# Fitting a helical minibinder to an HNH nuclease domain protein

How do you grip a surface made of short strands and loops, where greasy side chains lie among charged ones? That is the problem posed by this site on an HNH nuclease domain-containing protein from Enterobacterales. Covering nonpolar surface usually helps binding, but stripping water from a polar group is costly unless it finds a new partner.

The target sequence: MSITQERLKEVLKYDPLTGLFVWIKRTNSRSTPGKIAWNADTYGYIQIMIDKKLIFAHRLAFLYMDGALPPADKCVDHINGNPKDNRWDNLRIVTQFVNQQNRHKVRKGAKSELIGANWCKARGVWRSAIRINGQRKELGSFQTAELAHEAYMKAKAEMCR

The starting binder, 63 residues long: SKDKLFEALAESIMAFPEKKKKKLFKLLYKFQKKMTEEDFKEIGEAAKKGDYEKVLELLKKFE

Predicted starting complex, target first:
Amino acid sequence: MSITQERLKEVLKYDPLTGLFVWIKRTNSRSTPGKIAWNADTYGYIQIMIDKKLIFAHRLAFLYMDGALPPADKCVDHINGNPKDNRWDNLRIVTQFVNQQNRHKVRKGAKSELIGANWCKARGVWRSAIRINGQRKELGSFQTAELAHEAYMKAKAEMCR
Amino acid sequence: SKDKLFEALAESIMAFPEKKKKKLFKLLYKFQKKMTEEDFKEIGEAAKKGDYEKVLELLKKFE
């Protein structure tokens, strides 16, 4: 089950002006009240473990301020490019661009310039895949490179939350 | 590492009053990529002493 705003505010205090989450209730051995919830991943994004769920702090900021996590198909962008800077004014929701007006036919065998979109010559479709922890995860088959790319961006946004 | 030094500096800044914290974090986020490990340590020592003006002075040198 997803964490609620009520539960989040019970265990952490978010200061939108400093961008910091600070523990106010002990939930495990690492949630000492008064301590900053600070665990950067390999790319510098802050992750917080709440109720056995590891969630990005930039997504928790939206749960805290707005009452809901960003939609699963949207990623949170750090406006100044600093993944440690979770001040409310530095966060925005970005959506994967979806070209619903595909005015050009995708030629069979055309090499895609869109990341995560691969032409499958044997089946005559575009396939979408993303690499997670060194393992390829198939995301489906699509009629256009743009749709395969959209699926990739949705899966990548899921990783960003 | 710079990540651990950043965390230590952030914890030292937490002791400042709210308005001062806000200003210091804004500058810290703006300049952190320009700071060396020695910069983090020097600013951290001033922050531990509660010397807001020194911390501010040291951060503003990166402008």

The binder's first helix meets target residues L20, I36, W38 and K84. Its second runs past L17, T18 and L20 and reaches the target loop containing N82, K84, D85 and R87.

Every structure and binding outcome here is computed, and none is measured. Each design adds substitutions to the best binder so far, called the parent, and is compared with it.

## 1. D3T and A10I

Computationally, the binder carrying D3T and A10I binds far less well than the parent. In the first helix, D3 forms a salt bridge with target K84 and A10 grazes target I36. The variant has no reliable docked position. Lost charge pairing or added bulk could be responsible, and this design cannot separate them.

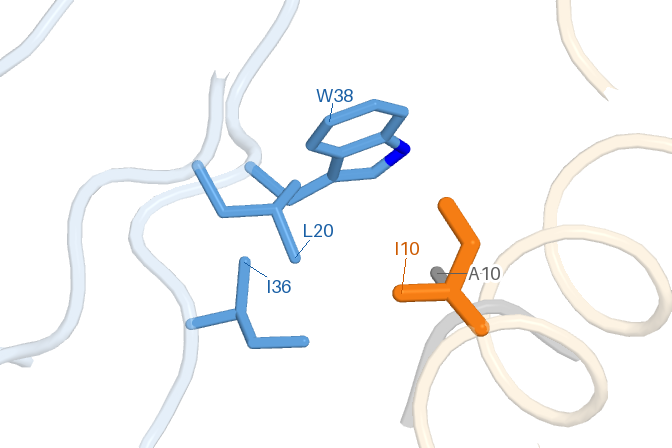
A10I near target L20, I36 and W38, with the old side chain gray, the new one orange and target residues blue. In every panel, a dashed line is a polar contact in that particular model; the description keeps to bonds found in a majority of the models.

## 2. K33L

K33L is likely a wash. The lysine, in the second helix, only brushes target G81, and leucine makes no lasting contact. This position seems too peripheral to matter much, so the parent stays.

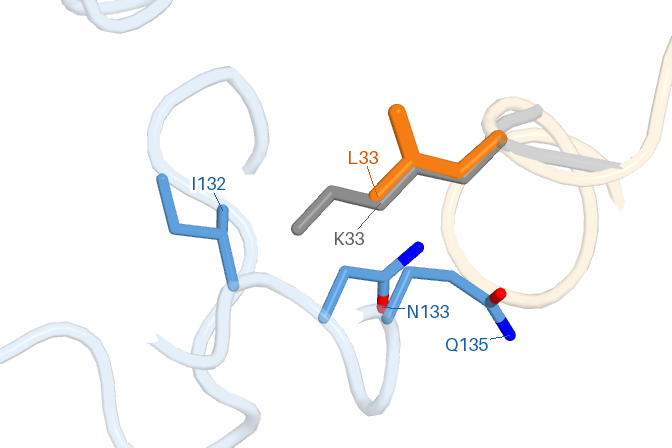
K33L with target I132, N133 and Q135, the old binder overlaid on the new pose.

## 3. E7K and F25K

E7K and F25K, placed together in the parent, shift predicted binding sharply for the worse. E7 rests against target W38, while F25 covers target T18 and L20. With lysines at both positions, no convincing complex emerges. A charge on that largely nonpolar patch is a plausible culprit, though either substitution could contribute.

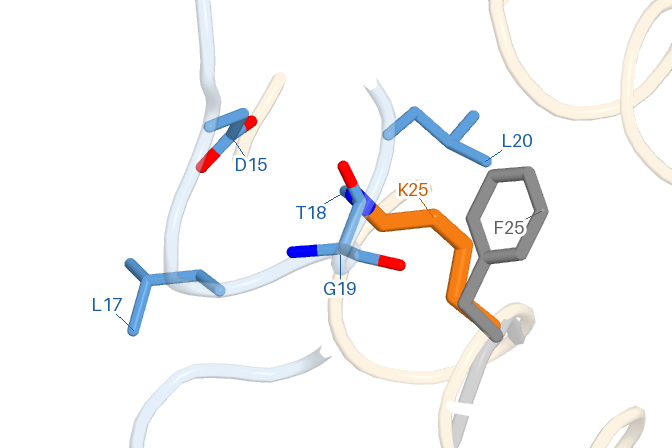
F25K overlaid on the parent's pose, beside target D15, L17, T18, G19 and L20.

## 4. E7Q

Checked in silico, E7Q looks like an upgrade. Glutamine keeps the packing against target W38 and adds a hydrogen bond to the backbone of target I36. Binder M14 also picks up target V22. A neutral amide probably sits more comfortably than a carboxylate beside the tryptophan ring, and it can donate a hydrogen bond. This design becomes the parent.

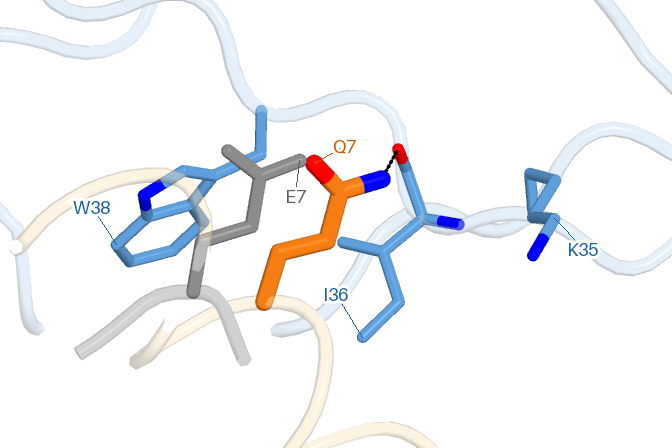
E7Q beside target K35, I36 and W38.

## 5. Q7I and A10E

With Q7I and A10E, computed binding falls far below the parent's. Isoleucine cannot make glutamine's side-chain hydrogen bond to target I36, and glutamate brings a charge to where alanine skims target L20 and I36. The variant finds no dependable pose, and the blame could lie with either substitution.

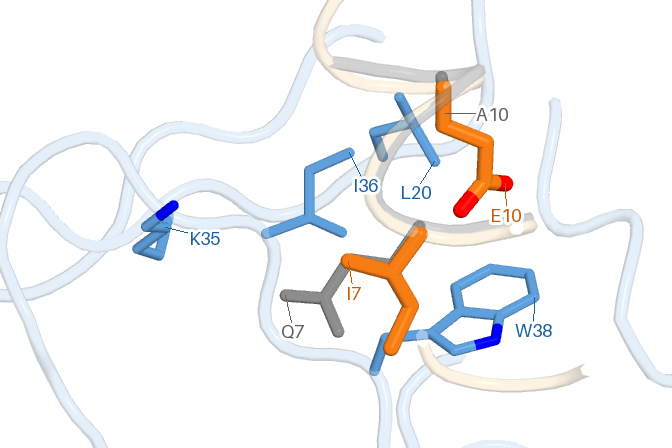
Q7I and A10E overlaid on the parent's pose, near target L20, K35, I36 and W38.

## 6. F25R

F25R is likely a major setback. Phenylalanine packs against target T18 and L20, whereas the arginine variant cannot be placed with confidence. This time position 25 changes alone, strengthening the inference that this patch needs nonpolar cover and tolerates a positive charge poorly.

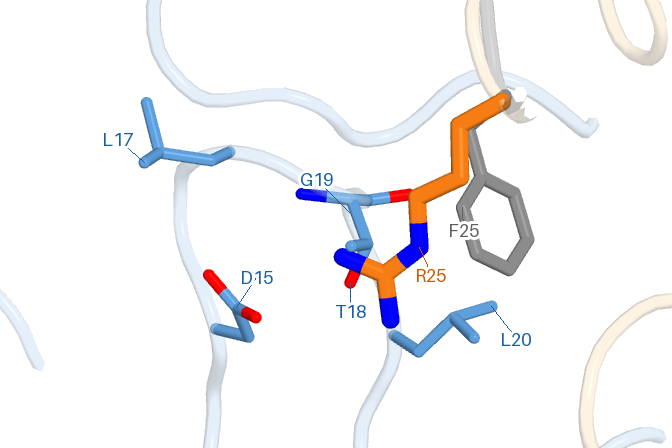
F25R overlaid on the parent's pose, beside target D15, L17, T18, G19 and L20.

## 7. A10S

A10S shifts predicted binding strongly in the unfavorable direction. Alanine lightly touches target L20 and I36. Serine grazes only I36, and binder M14 loses target V22. These modest changes hardly explain so large a drop. Perhaps a hydroxyl is costly between nonpolar side chains, or serine's lower helix propensity matters.

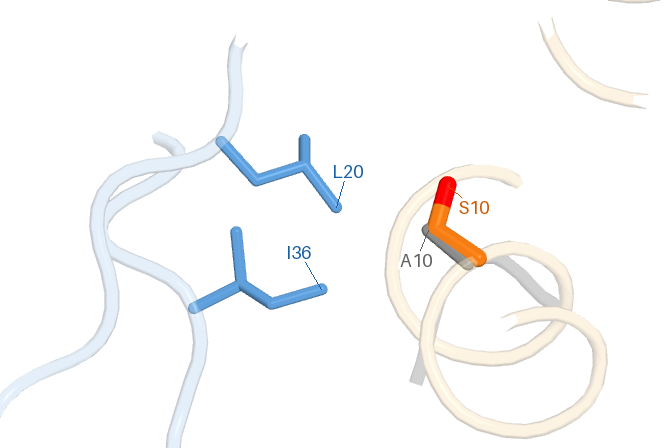
A10S next to target L20 and I36.

## 8. Y29M

In silico, Y29M looks like a steep downgrade. This second-helix tyrosine hydrogen bonds to the backbone of target T18, packs against target K84, D85 and R87, and uses its own backbone to bond with target N82. With methionine, the binding mode becomes uncertain. Tyrosine seems to tie two target loops together, a job for which methionine has neither the ring nor the hydroxyl.

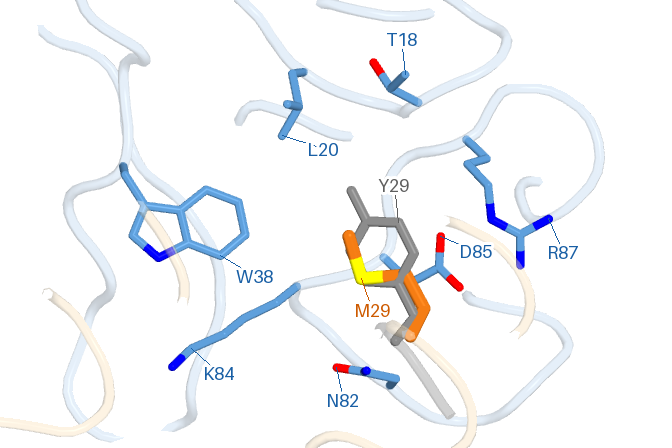
Y29M with target T18, L20, W38, N82, K84, D85 and R87.

## 9. E11D and K26R

The binder carrying E11D and K26R is computed to bind much less well than the parent. E11 packs against target K35 and I36, forms a salt bridge with K35 and hydrogen bonds to the I36 backbone. Aspartate, one carbon shorter, merely grazes I36. Binder Q7 also loses its hydrogen bond there, and binder M14 leaves target V22.

At position 26, lysine and arginine both just brush target R87. The contacts therefore point toward lost reach at position 11, although that substitution is not tested alone.

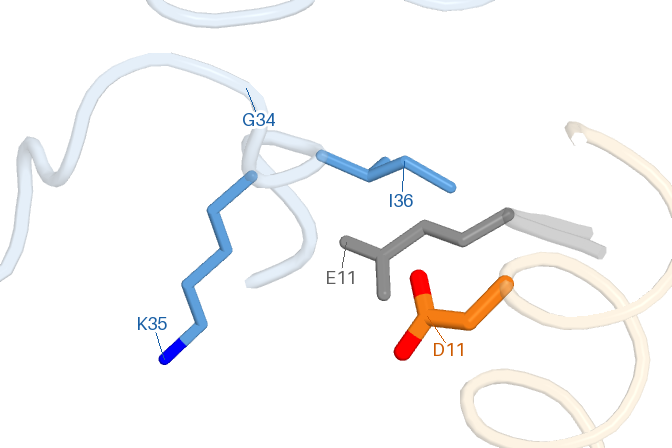
E11D beside target G34, K35 and I36.

## 10. A10R

A10R is likely a severe setback. A long, charged side chain replaces the methyl group next to target L20 and I36, and no trustworthy pose results. Taken with the serine result, this suggests that alanine's light contact marks a snug, nonpolar spot with little room to spare.

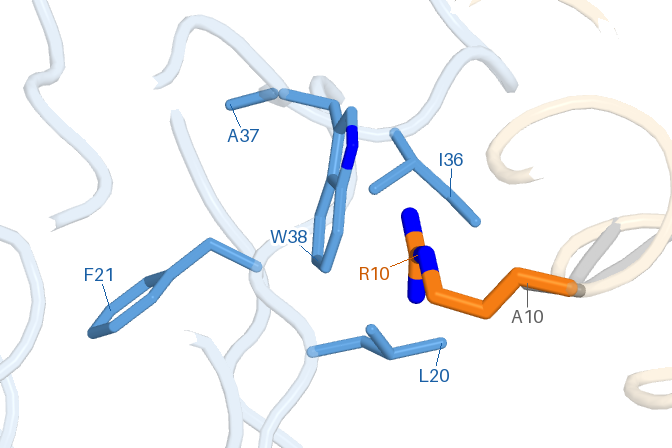
A10R overlaid on the parent's pose, near target L20, F21, I36, A37 and W38.

## 11. F6I and Y29R

F6I and Y29R together move predicted binding far below the parent's. F6, in the first helix, lies against target W38, and Y29 links target T18 to the loop around K84. With both aromatic rings gone, the model cannot settle on a complex. Replacing Y29 has already proved costly alone, so we learn little about F6.

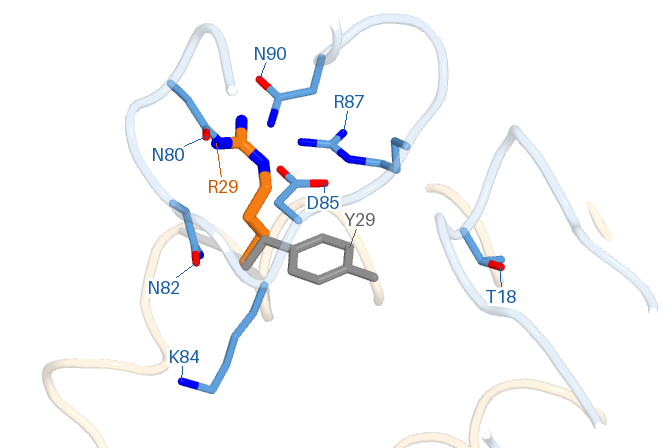
Y29R overlaid on the parent's pose, among target T18, N80, N82, K84, D85, R87 and N90.

## 12. D3Q

Checked in silico, D3Q looks like a downgrade. Aspartate has a backbone hydrogen bond with target W38 and a salt bridge with target K84. Glutamine hydrogen bonds to the W38 backbone and packs against that residue, but gives up the salt bridge. The added packing apparently does not repay the lost charge pair.

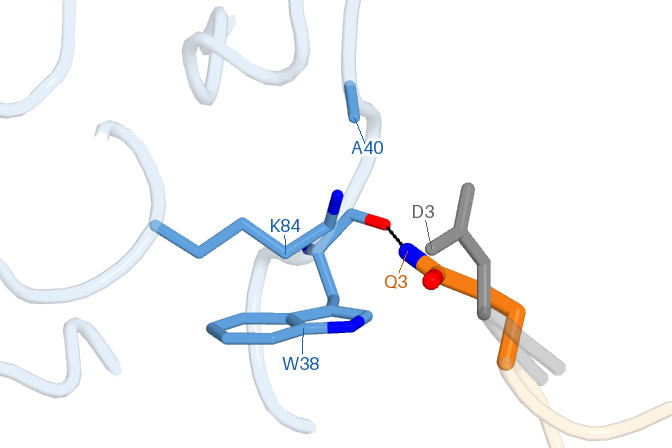
D3Q near target W38, A40 and K84.

## 13. Y29K

Computationally, Y29K binds far less favorably than the parent. Lysine might seem a match for target D85, but target K84 and R87 flank that acid, and the variant has no credible pose. As with methionine and arginine, a flexible chain appears unable to reproduce tyrosine's flat packing and its hydrogen bond to target T18.

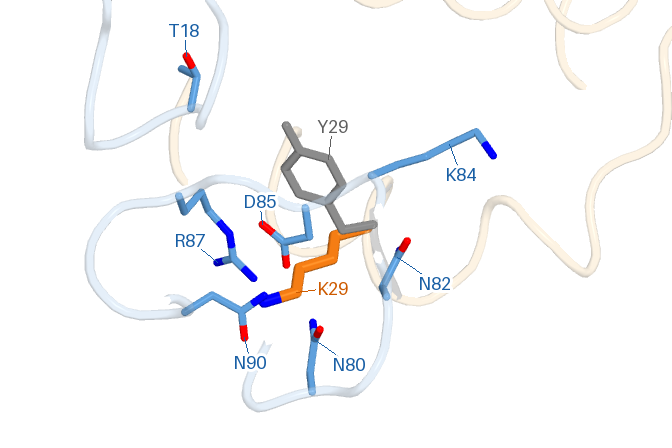
Y29K overlaid on the parent's pose, among target T18, N80, N82, K84, D85, R87 and N90.

## 14. F25M

F25M is likely an improvement. Methionine covers target T18 and L20, as phenylalanine does, and nearby binder K26 now packs against target R87. The patch evidently does not require a ring, and a flexible nonpolar chain may let the second helix settle more closely. F25M joins E7Q in the new parent.

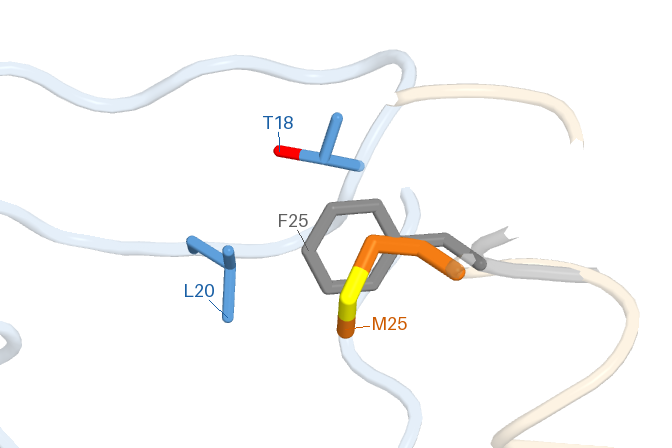
F25M against target T18 and L20.

## 15. K22N and M25L

Placed in the parent, K22N and M25L shift predicted binding unfavorably. K22 lies against target L17, while the shorter asparagine only skims target L17 and T18. Leucine keeps methionine's contacts with target T18 and L20. Elsewhere, binder K21 gains a salt bridge with target D15, and binder D3 loses its backbone hydrogen bond with target W38.

Losing lysine's hydrocarbon stem from L17 could explain the result, but so could a poorer fit of branched leucine.

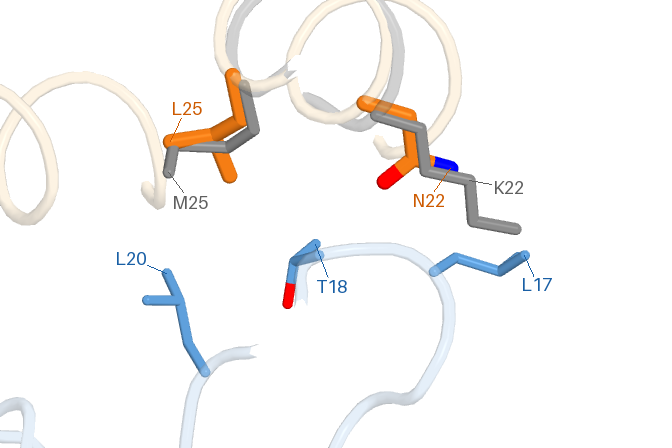
K22N and M25L beside target L17, T18 and L20.

## 16. K21R

In silico, K21R looks like a step down. Lysine packs against target T18, whereas arginine makes only glancing contact with target D15 and T18. Binder E18 gains packing on target L17 and escapes the like charge of D15, which ought to help. The lost T18 packing may outweigh that, though the contacts give no clear answer.

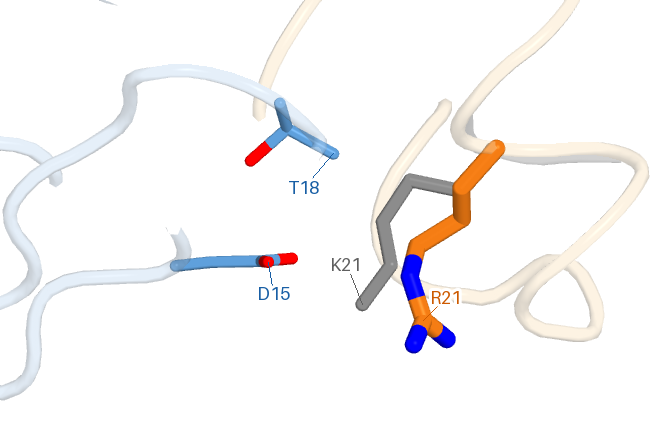
K21R near target D15 and T18.

## 17. Q7F and M14L

The binder carrying Q7F and M14L is computed to bind better than the parent. In this parent, Q7 simply packs against target W38. Phenylalanine reaches target I36, W38, I46 and K84. Leucine at position 14 keeps target L20 and I36 but lets go of V22.

The neighbors adjust too. Binder D3 trades its backbone hydrogen bond for packing on target W38 and A40, and binder K4 joins it on W38. Binder F6 leaves W38, and binder K26 leaves target R87. A ring filling a largely nonpolar hollow is an appealing explanation, but the gain belongs to the pair. Both substitutions enter the parent.

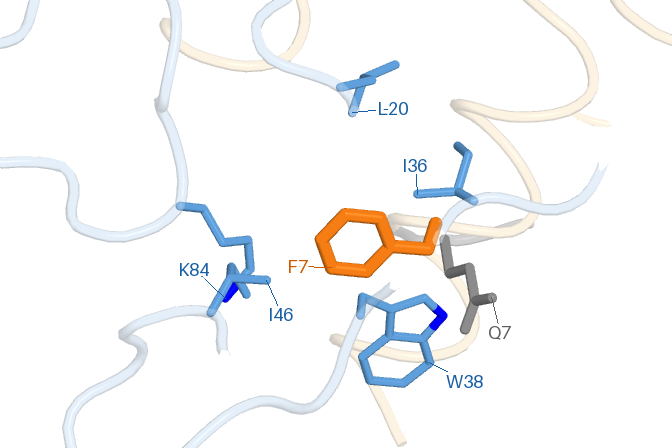
Q7F among target L20, I36, W38, I46 and K84.

## 18. Q32M

Q32M is likely a wash. Glutamine and methionine both pack against target K84, so a stem of similar length may be all this second-helix position needs. Binder D3 loses target A40 and binder F6 loses target K84, with little predicted consequence. The parent keeps Q32.

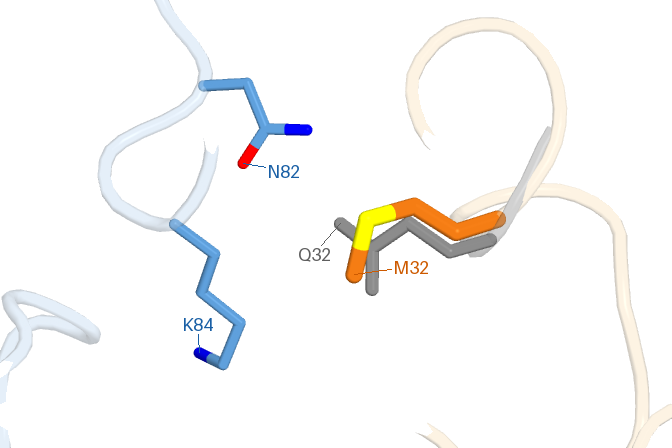
Q32M beside target N82 and K84.

## 19. F31V

F31V leaves predicted binding about where it was. Neither side chain makes a persistent target contact, which fits the neutral result, even though binder K26 regains target R87. The substitution is not carried forward.

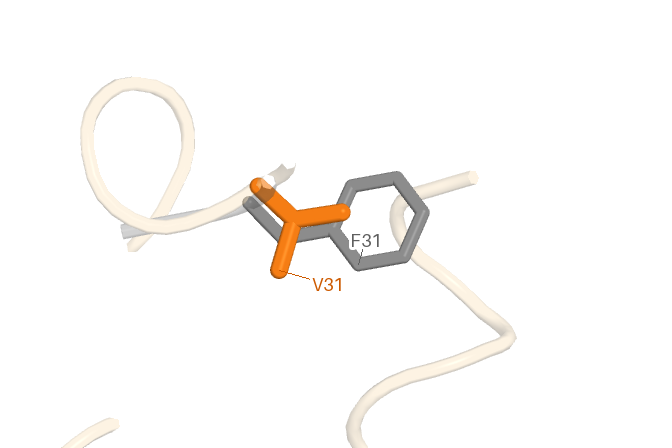
F31V, with no target residue close enough to draw.

## What this target wants

The best binder is design 17, which differs from the start by E7F (by way of glutamine), M14L and F25M. Its modelled interface is confident, and its predicted binding is far better than the starting design's.

The final sequence: SKDKLFFALAESILAFPEKKKKKLMKLLYKFQKKMTEEDFKEIGEAAKKGDYEKVLELLKKFE

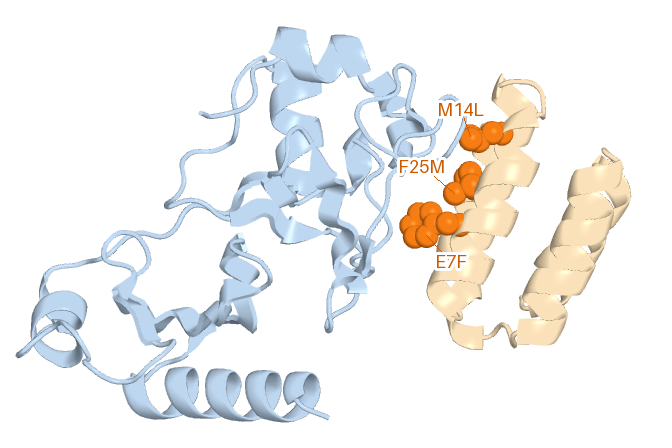
The final complex, with the target pale blue, the binder pale orange and side chains that differ from the start as orange spheres.

On the first helix, the predictions favor a nonpolar center with charge pairs at its edges. Binder F7 sits among target I36, W38 and I46, while L14 covers target L20 and I36, a combination only tested together. Position 10 does best as alanine. An acid at position 3 pairs with target K84, and glutamate at position 11 appears to have the length needed to reach target K35 and the I36 backbone.

On the second helix, the predictions favor tyrosine at position 29, linking target T18 to the loop from N82 to R87, and a pliable nonpolar methionine at position 25, over target T18 and L20. Lysines at 21 and 22 seem useful for packing against target T18 and L17. Positions 31, 32 and 33 tolerate the substitutions tried but gain nothing from them.

The changes to avoid, by these predictions, are polar or bulky residues at position 10, positive charge at 25, flexible replacements for Y29, and probably any neutralizing of D3 or shortening of E11.